# Reading the interface between a minibinder and phosphoglycolate phosphatase

The target is phosphoglycolate phosphatase from Rhizobium. The site centers on one helix, which mixes charged and hydrophobic side chains, and includes nearby loops.

Target sequence: MLQYETLITDFDNTLYDWVDVWSTSFLAMLGEMEPIAQVPRDELLRAIRSVHQKHGTSEYAFLLQEIGANRLFPDEEREKALHYAALGYQRGRASSLKLYPGVREALLKLRSKGIPIIIYTESLEIYTNGRIIDLDLDGIIDVVYSPPNHDLQAQQNEQISLLGEGRRSLKATKHRYLPAGVTKPNPEVLRDIIAEIGANPATTMYVGDSPMKDVAMAQEVGVLDVLARYGQAQHRPEYEILRMVSHWPDVDVEKERHNLQRPVEASVIIDSFEEVVRYFT

Starting minibinder, 89 residues: SRRRIRRRLRRRVRRALRSPEARRYFREYEELLDRLEASGGERFDSDLEEAIFERYFATLDALRREGNAEAMAELRELQREYAEEYWPL

In silico complex, binder last:
């Protein structure tokens, strides 16, 4: 059997539990907002969803700034409510951001074998770099590919941000940009990444949690496709709050809720990340 | 420089304050901002951030009770200047 020589991996829901981080953060934020809000919870959630849909993401740093223009809070309480909501979100993120069990040990073992480790993520540069730093992966990951931050360049004098931290730079891990507007699945982008890092597709592994975004893409490129089954979270109770405020159109939310088909069968299925180690020399 | 701008903004607020209560709250707020600067802002410190917000709002509430809209505007501008570095995005 051929031994693999390069690892390319998704980040969110593959190395760490993004759904737990997002839901913990969002619920902490919501818990600060609800007692002060002058509207029913449903109206508050609809306002949040509207902003997510406008920006095409359920992770939007200026969410609170945009909903603050609405009549969701009494005028004299609005500024306070929004600032404490942001702090709640930031505390939720700080308390929940951690690698899945066994991930750090597996990555360190691969690194000791001289295996290049590459992240290919749809998350924007600012979120991705912050997570790499906070998870202590800087220098363990060789290269991270992510979209640029151009949406965060907006000049605003009265900003309330869910990030709560200054911009930080990676010191050892290299960052490279995906083309603007690129989403998964994208076999051509994956081929370009493989070529750019000088890897052989025949000895490259790709790990991700999505059959359509990750597994089918890897199969089309001809690399070993590995499904991180432990990263699938649609069945978890906390996922329902994401559906309620998701940037997805209503029709797509209903399709996702009712459609459990996986038209693509993964070549390898793992129930913990450390299972990848046996594929490398 | 940022330090020069912040010193100027603090001075503007101090000149606009009218009462001992507002002056006391603002002094406490400034002490917390000094701690924030000394820390460098490299790590999220939720206790310090919460304390800063509490003093900021206590100052703002005192100014509102006094009807001091000028000082309120200057205080908000000062808070935005710090937020741009320490809570930018």
């Amino acid at each position: 059997m051929l031994q693999y020589e390069t690892l390319i991996t998704d980040f969110d829901n593959t190395l760490y539990d993004w759904v737990d981080v997002w839901s913990t953060s969002f619920l902490a934020m919501l818990g600060e907002m609800e007692p002060i809000a002058q509207v029913p919870r449903d109206e508050l959630l609809r306002a949040i969803r509207s902003v997510h849909q406008k920006h095409g993401t359920s992770e939007y740093a200026f969410l609170l700034q945009e909903i603050g223009a609405n009549r969701l809070f009494p005028d004299e309480e609005r500024e306070k409510a929004l600032h404490y909501a942001a702090l709640g979100y930031q505390r939720g993120r700080a308390s929940s951001l951690k690698l899945y069990p066994g991930v750090r040990e597996a990555l360190l073992k691969l690194r000791s074998k001289g295996i290049p480790i590459i992240i290919y993520t749809e998350s924007l540069e600012i979120y991705t770099n912050g997570r790499i730093i906070d998870l202590d992966l800087d220098g363990i990951i060789d290269v991270v590919y992510s979209p640029p931050n151009h949406d965060l360049q907006a000049q605003q004098n009265e900003q309330i941000s869910l990030l709560g931290e200054g911009r930080r730079s990676l010191k050892a891990t290299k960052h490279r940009y995906l083309p603007a507007g690129v989403t998964k699945p994208n076999p051509e982008v994956l081929r370009d990444i493989i070529a750019e890092i000088g890897a052989n597709p025949a000895t490259t592994m790709y790990v991700g949690d999505s059959p359509m975004k990750d597994v089918a893409m890897a199969q089309e490129v001809g690399v070993l496709d590995v499904l991180a089954r432990y990263g699938q979270a649609q069945h978890r109770p906390e996922y329902e709050i994401l559906r309620m405020v998701s940037h997805w159109p209503d029709v797509d939310v209903e399709k996702e809720r009712h459609n459990l088909q996986r038209p693509v069968e993964a070549s390898v299925i793992i129930d913990s990340f450390e299972e990848v180690v046996r594929y490398f020399t | 420089s940022r330090r020069r701008i912040r010193r100027r903004l603090r001075r503007r607020v101090r000149r606009a304050l009218r009462s001992p209560e507002a002056r006391r709250y603002f002094r406490e707020y400034e002490e917390l901002l000094d701690r924030l600067e000394a820390s460098g802002g490299e790590r999220f410190d939720s206790d310090l951030e919460e304390a800063i917000f509490e003093r900021y709002f206590a100052t703002l509430d005192a100014l509102r009770r006094e009807g001091n809209a000028e000082a309120m505007a200057e205080l908000r501008e000062l808070q935005r200047e710090y937020a741009e570095e320490y809570w930018p995005l």

All structures and binding outcomes here are computed, and none has been tested experimentally. Each design is compared with the working design, meaning the best so far.

## Helix 3 against the target helix

If the starting binder is edited by F57Y, it is predicted to bind less strongly. Phe57, on binder helix 3, rests against the target's Glu79, Lys80 and His83, whereas the tyrosine variant has no reliable docked position. The added hydroxyl may be hard to accommodate there.

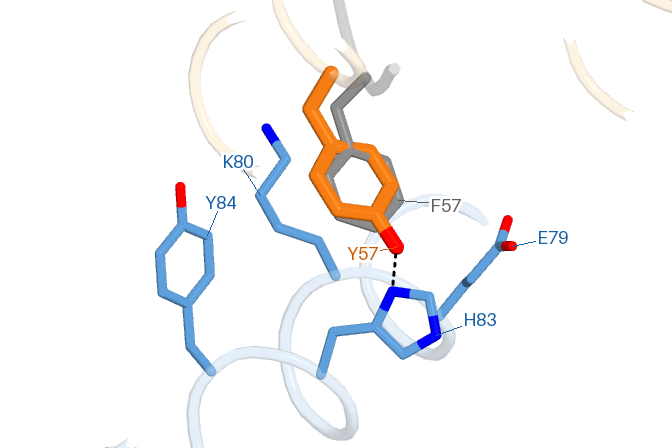
F57Y beside target Glu79, Lys80, His83 and Tyr84, with the old side chain gray, the new one orange and target residues blue. Only one of the repeated predictions is pictured each time, with dashes for its possible hydrogen bonds; a bond that most other predictions lack is treated as absent in the text.

With E49K+F57R, the binder is expected to grip the target far worse. Its Glu49 originally leans on target Leu87, but with both helix 3 edits the complex cannot be modeled confidently. Losing the phenyl ring could hurt, as could adding positive charge near target Lys80 and Arg91.

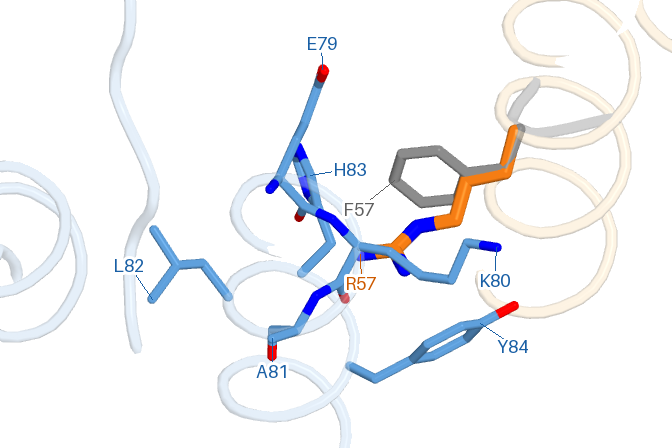
F57R laid onto the earlier pose, with target residues Glu79 through Tyr84.

My prediction is that E54W+Y56L weakens binding greatly. On helix 3, Glu54 only grazes target Tyr84, while Tyr56 lies against target Glu79 and hydrogen-bonds to it. The variant finds no convincing placement. Leucine cannot make that bond and tryptophan adds bulk, so either edit could be responsible.

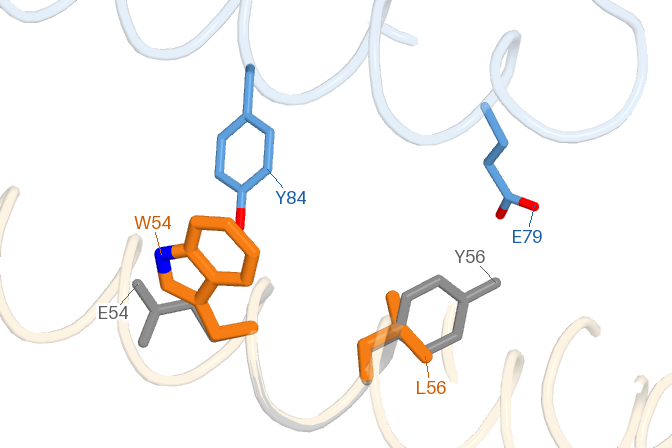
E54W+Y56L laid onto the earlier pose, near target Glu79 and Tyr84.

Following F53L+Y86F, the modeled complex is far more stable, and this becomes the working design. Binder Leu53 keeps phenylalanine's contacts with target His83 and Tyr84 and adds Leu87. On helix 4, Phe86 skims the target's Gly164 to Gly166 loop just as tyrosine does. Elsewhere, binder Glu50 settles against target Arg91, while binder Asp47 loses its salt bridge to it. A branched side chain may fit position 53 better than a flat ring, but neither edit is tested alone.

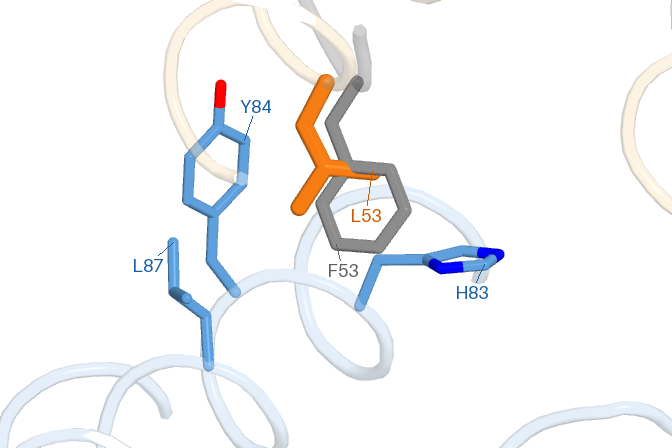
F53L among target His83, Tyr84 and Leu87.

## Around target Arg91

The R43E+F44K variant shows much poorer predicted binding. Both edits sit in the loop before helix 3, where position 43 has no steady partner before or after. Binder Phe44 nestles among target Leu87, Gln90, Arg91 and Ala94, whereas lysine offers only a hydrogen bond to Gln90. Lost hydrophobic packing is a plausible cause, though the charge reversal at 43 may contribute.

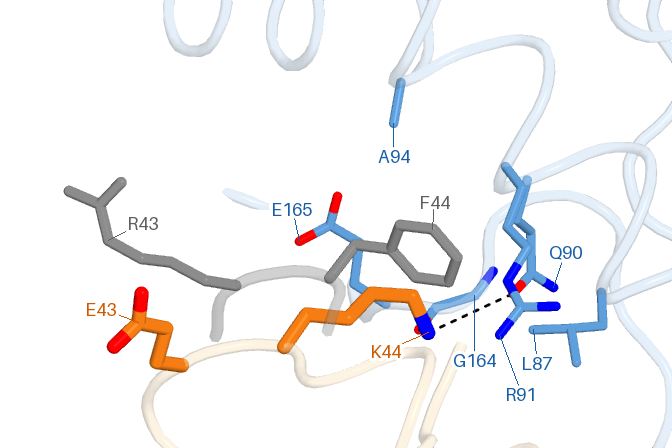
R43E+F44K with target Leu87, Gln90, Arg91 and Ala94.

If the working design is edited by E50D, it is expected to bind far less strongly. Glu50 on helix 3 lies against target Leu87 and Arg91 and forms a salt bridge with the latter. Aspartate keeps only the bridge. The binder shifts, and its Phe44 leaves target Leu87, Gln90 and Ala94. Aspartate is one methylene shorter, which suggests that reach matters even when charge is preserved.

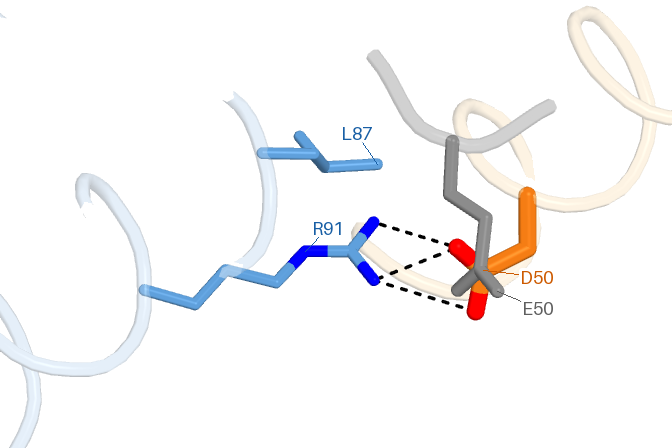
E50D next to target Leu87 and Arg91.

With R43L, the binder's predicted grip is worse. Neither side chain at this loop position touches the target consistently, and binder Asp47 even regains its salt bridge to target Arg91. The contacts don't explain this one.

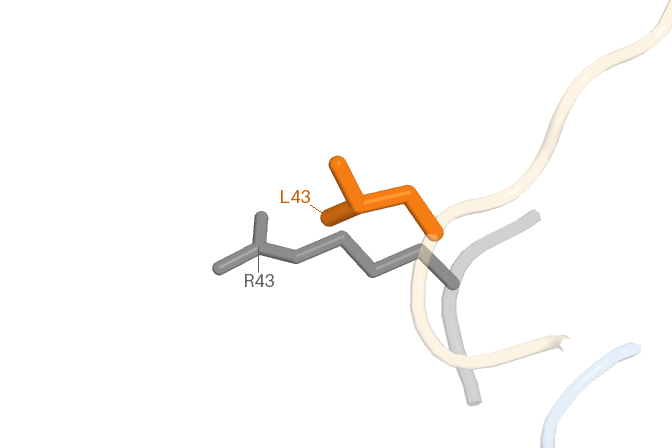
R43L, with no target residue near enough to draw.

I expect E50I to weaken binding sharply. Isoleucine could in principle supply hydrophobic contact, but it cannot replace the salt bridge to target Arg91, and no dependable pose emerges. Together with the aspartate result, this suggests that binder position 50 needs both length and negative charge.

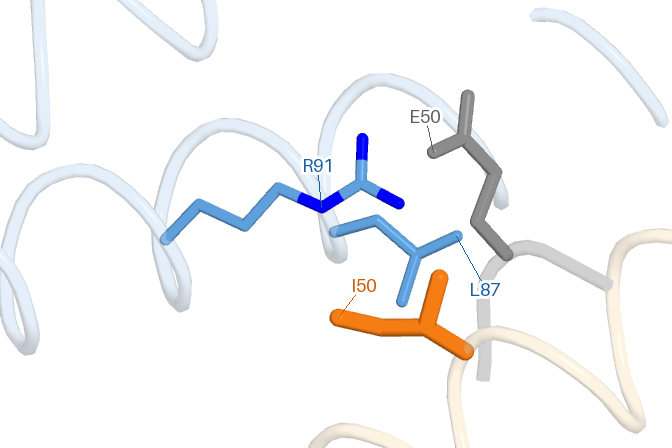
E50I next to target Leu87 and Arg91.

## The tail and the start of helix 3

Following W87L, the computed complex is about equally stable. Trp87 in the binder's tail only brushes the target's Gly164 to Gly166 loop, and leucine brushes Gly166, so there seems little to lose in this pose. The working design keeps tryptophan.

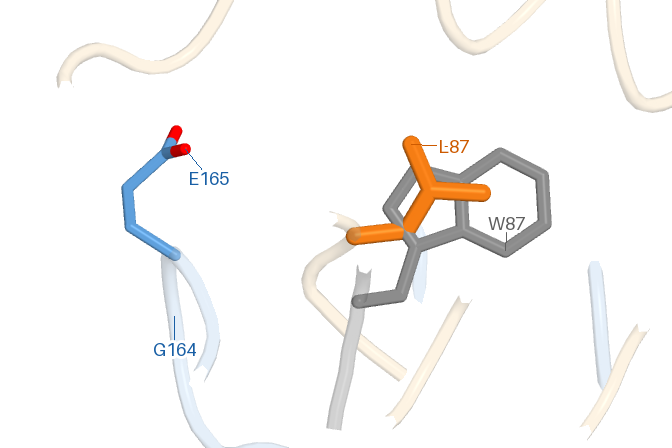
W87L near target Gly164 and Glu165.

The S46D variant shows better predicted binding and becomes the working design. Ser46, early in helix 3, touches target Arg91 and makes a backbone hydrogen bond with it. Aspartate keeps the contact and trades that bond for a salt bridge, a natural match for arginine.

The pose also shifts: binder Gln79, Trp87 and Pro88 gain contacts with target His83, Gln90 and Ile126, respectively. Losses include binder Glu50's packing against target Arg91 and binder Asp61's salt bridge to target Lys80. The benefit may therefore come from the repositioning as well as the new charge pair.

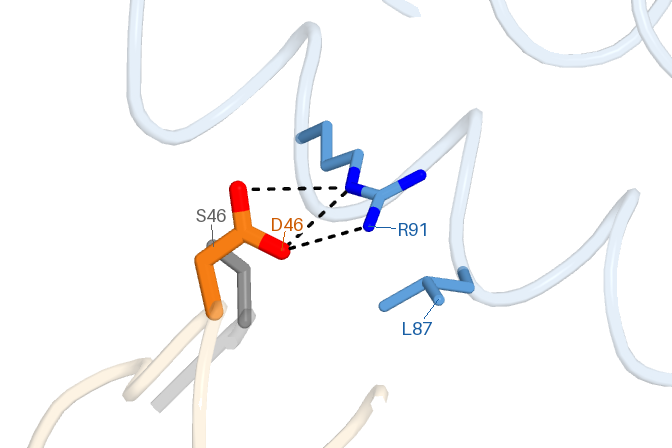
S46D beside target Leu87 and Arg91.

## The central patch and the chain ends

If this binder is edited by F57T+W87T, it is predicted to bind much less strongly. Its Phe57 now covers target Glu79, Lys80, His83 and Tyr84, while its Trp87 meets target Gln90 through packing and a backbone hydrogen bond. With threonines, the placement becomes uncertain. Small polar side chains probably cannot cover the same surface, though each edit's share is unknown.

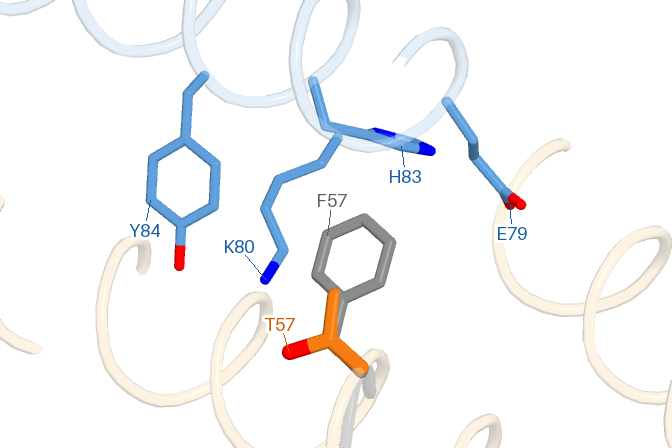
F57T laid onto the earlier pose, facing target Glu79, Lys80, His83 and Tyr84.

With R76N+L89V, the modeled grip is far worse. Arg76 on helix 4 forms a salt bridge with target Glu79, and the binder's terminal Leu89 tucks among target Ala61, Leu63, Leu64, Ala86 and Tyr89. The variant yields no trustworthy complex. Asparagine lacks the charge and valine has less reach, and either could explain the drop.

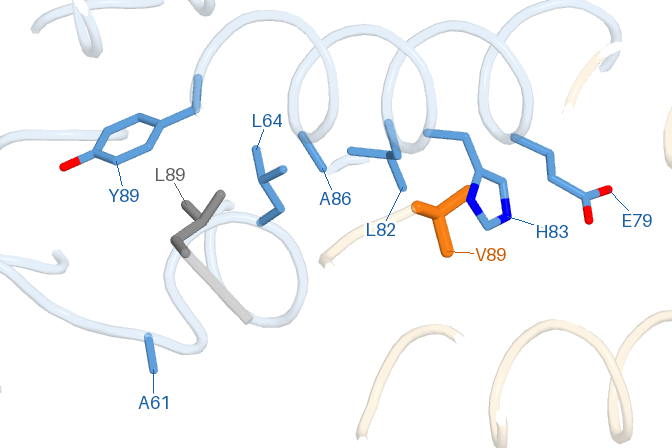
L89V laid onto the earlier pose, with target residues including Ala61, Leu64, Ala86 and Tyr89.

My prediction is that S1D+E85Q leaves binding essentially unchanged. Binder position 1 has no lasting target contact either way, and position 85 on helix 4 goes from no steady contact to a faint one with target Glu165 and Gly166. Both look peripheral, and neither edit is kept.

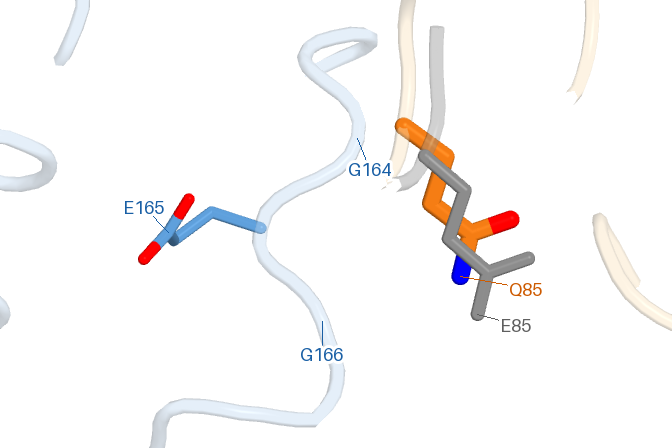
E85Q near target Gly164, Glu165 and Gly166.

## The loop before helix 3

Following R43N, the complex is predicted to be far less stable. In the current pose, binder Arg43 forms a salt bridge with target Asp136 and a hydrogen bond to the backbone of target Ile133. Asparagine makes neither, presumably because it is short and neutral. The binder shifts, and its Glu42, Leu53 and Pro88 lose contacts with target Arg168, Leu87 and Ile126, respectively. A residue that looks idle in one pose can be engaged in another.

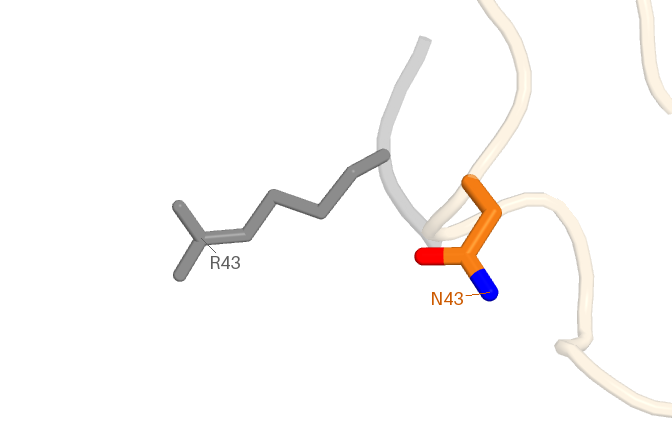
R43N with the old binder laid onto the new pose and no target residue close enough to draw.

## What this target wants

The best design overall carries S46D+F53L+Y86F and is predicted to bind far better than the start, with a confidently modeled interface.

Final sequence: SRRRIRRRLRRRVRRALRSPEARRYFREYEELLDRLEASGGERFDDDLEEAILERYFATLDALRREGNAEAMAELRELQREYAEEFWPL

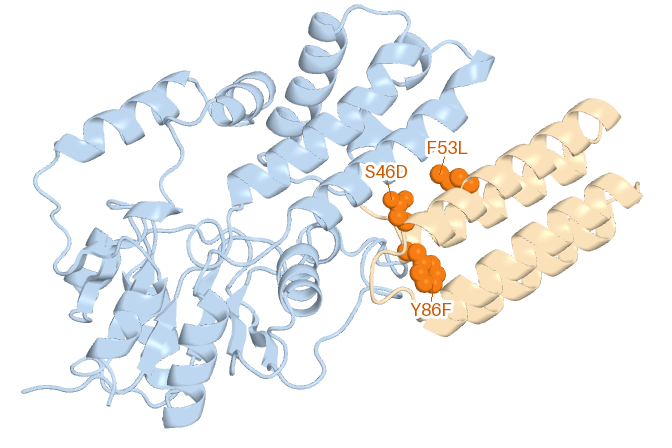
The whole final complex, with the target pale blue, the binder pale orange and side chains that differ from the start as orange spheres.

The predictions favor hydrophobic packing along the target helix from binder Phe44, Leu53 and Phe57, with Leu89 tucked in at the tail. Polar partners surround this core: binder Asp46 and Glu50 for target Arg91, binder Tyr56 and Arg76 for target Glu79, and binder Arg43 for target Asp136. Single edits support the choices at 43, 46, 50 and 57, while the others rest on contacts and paired edits.

The predictions argue against shortening Glu50 or making it hydrophobic, adding polarity at 57, or replacing Arg43. Even conservative swaps deserve caution, since one extra hydroxyl or one missing methylene is enough to weaken modeled binding.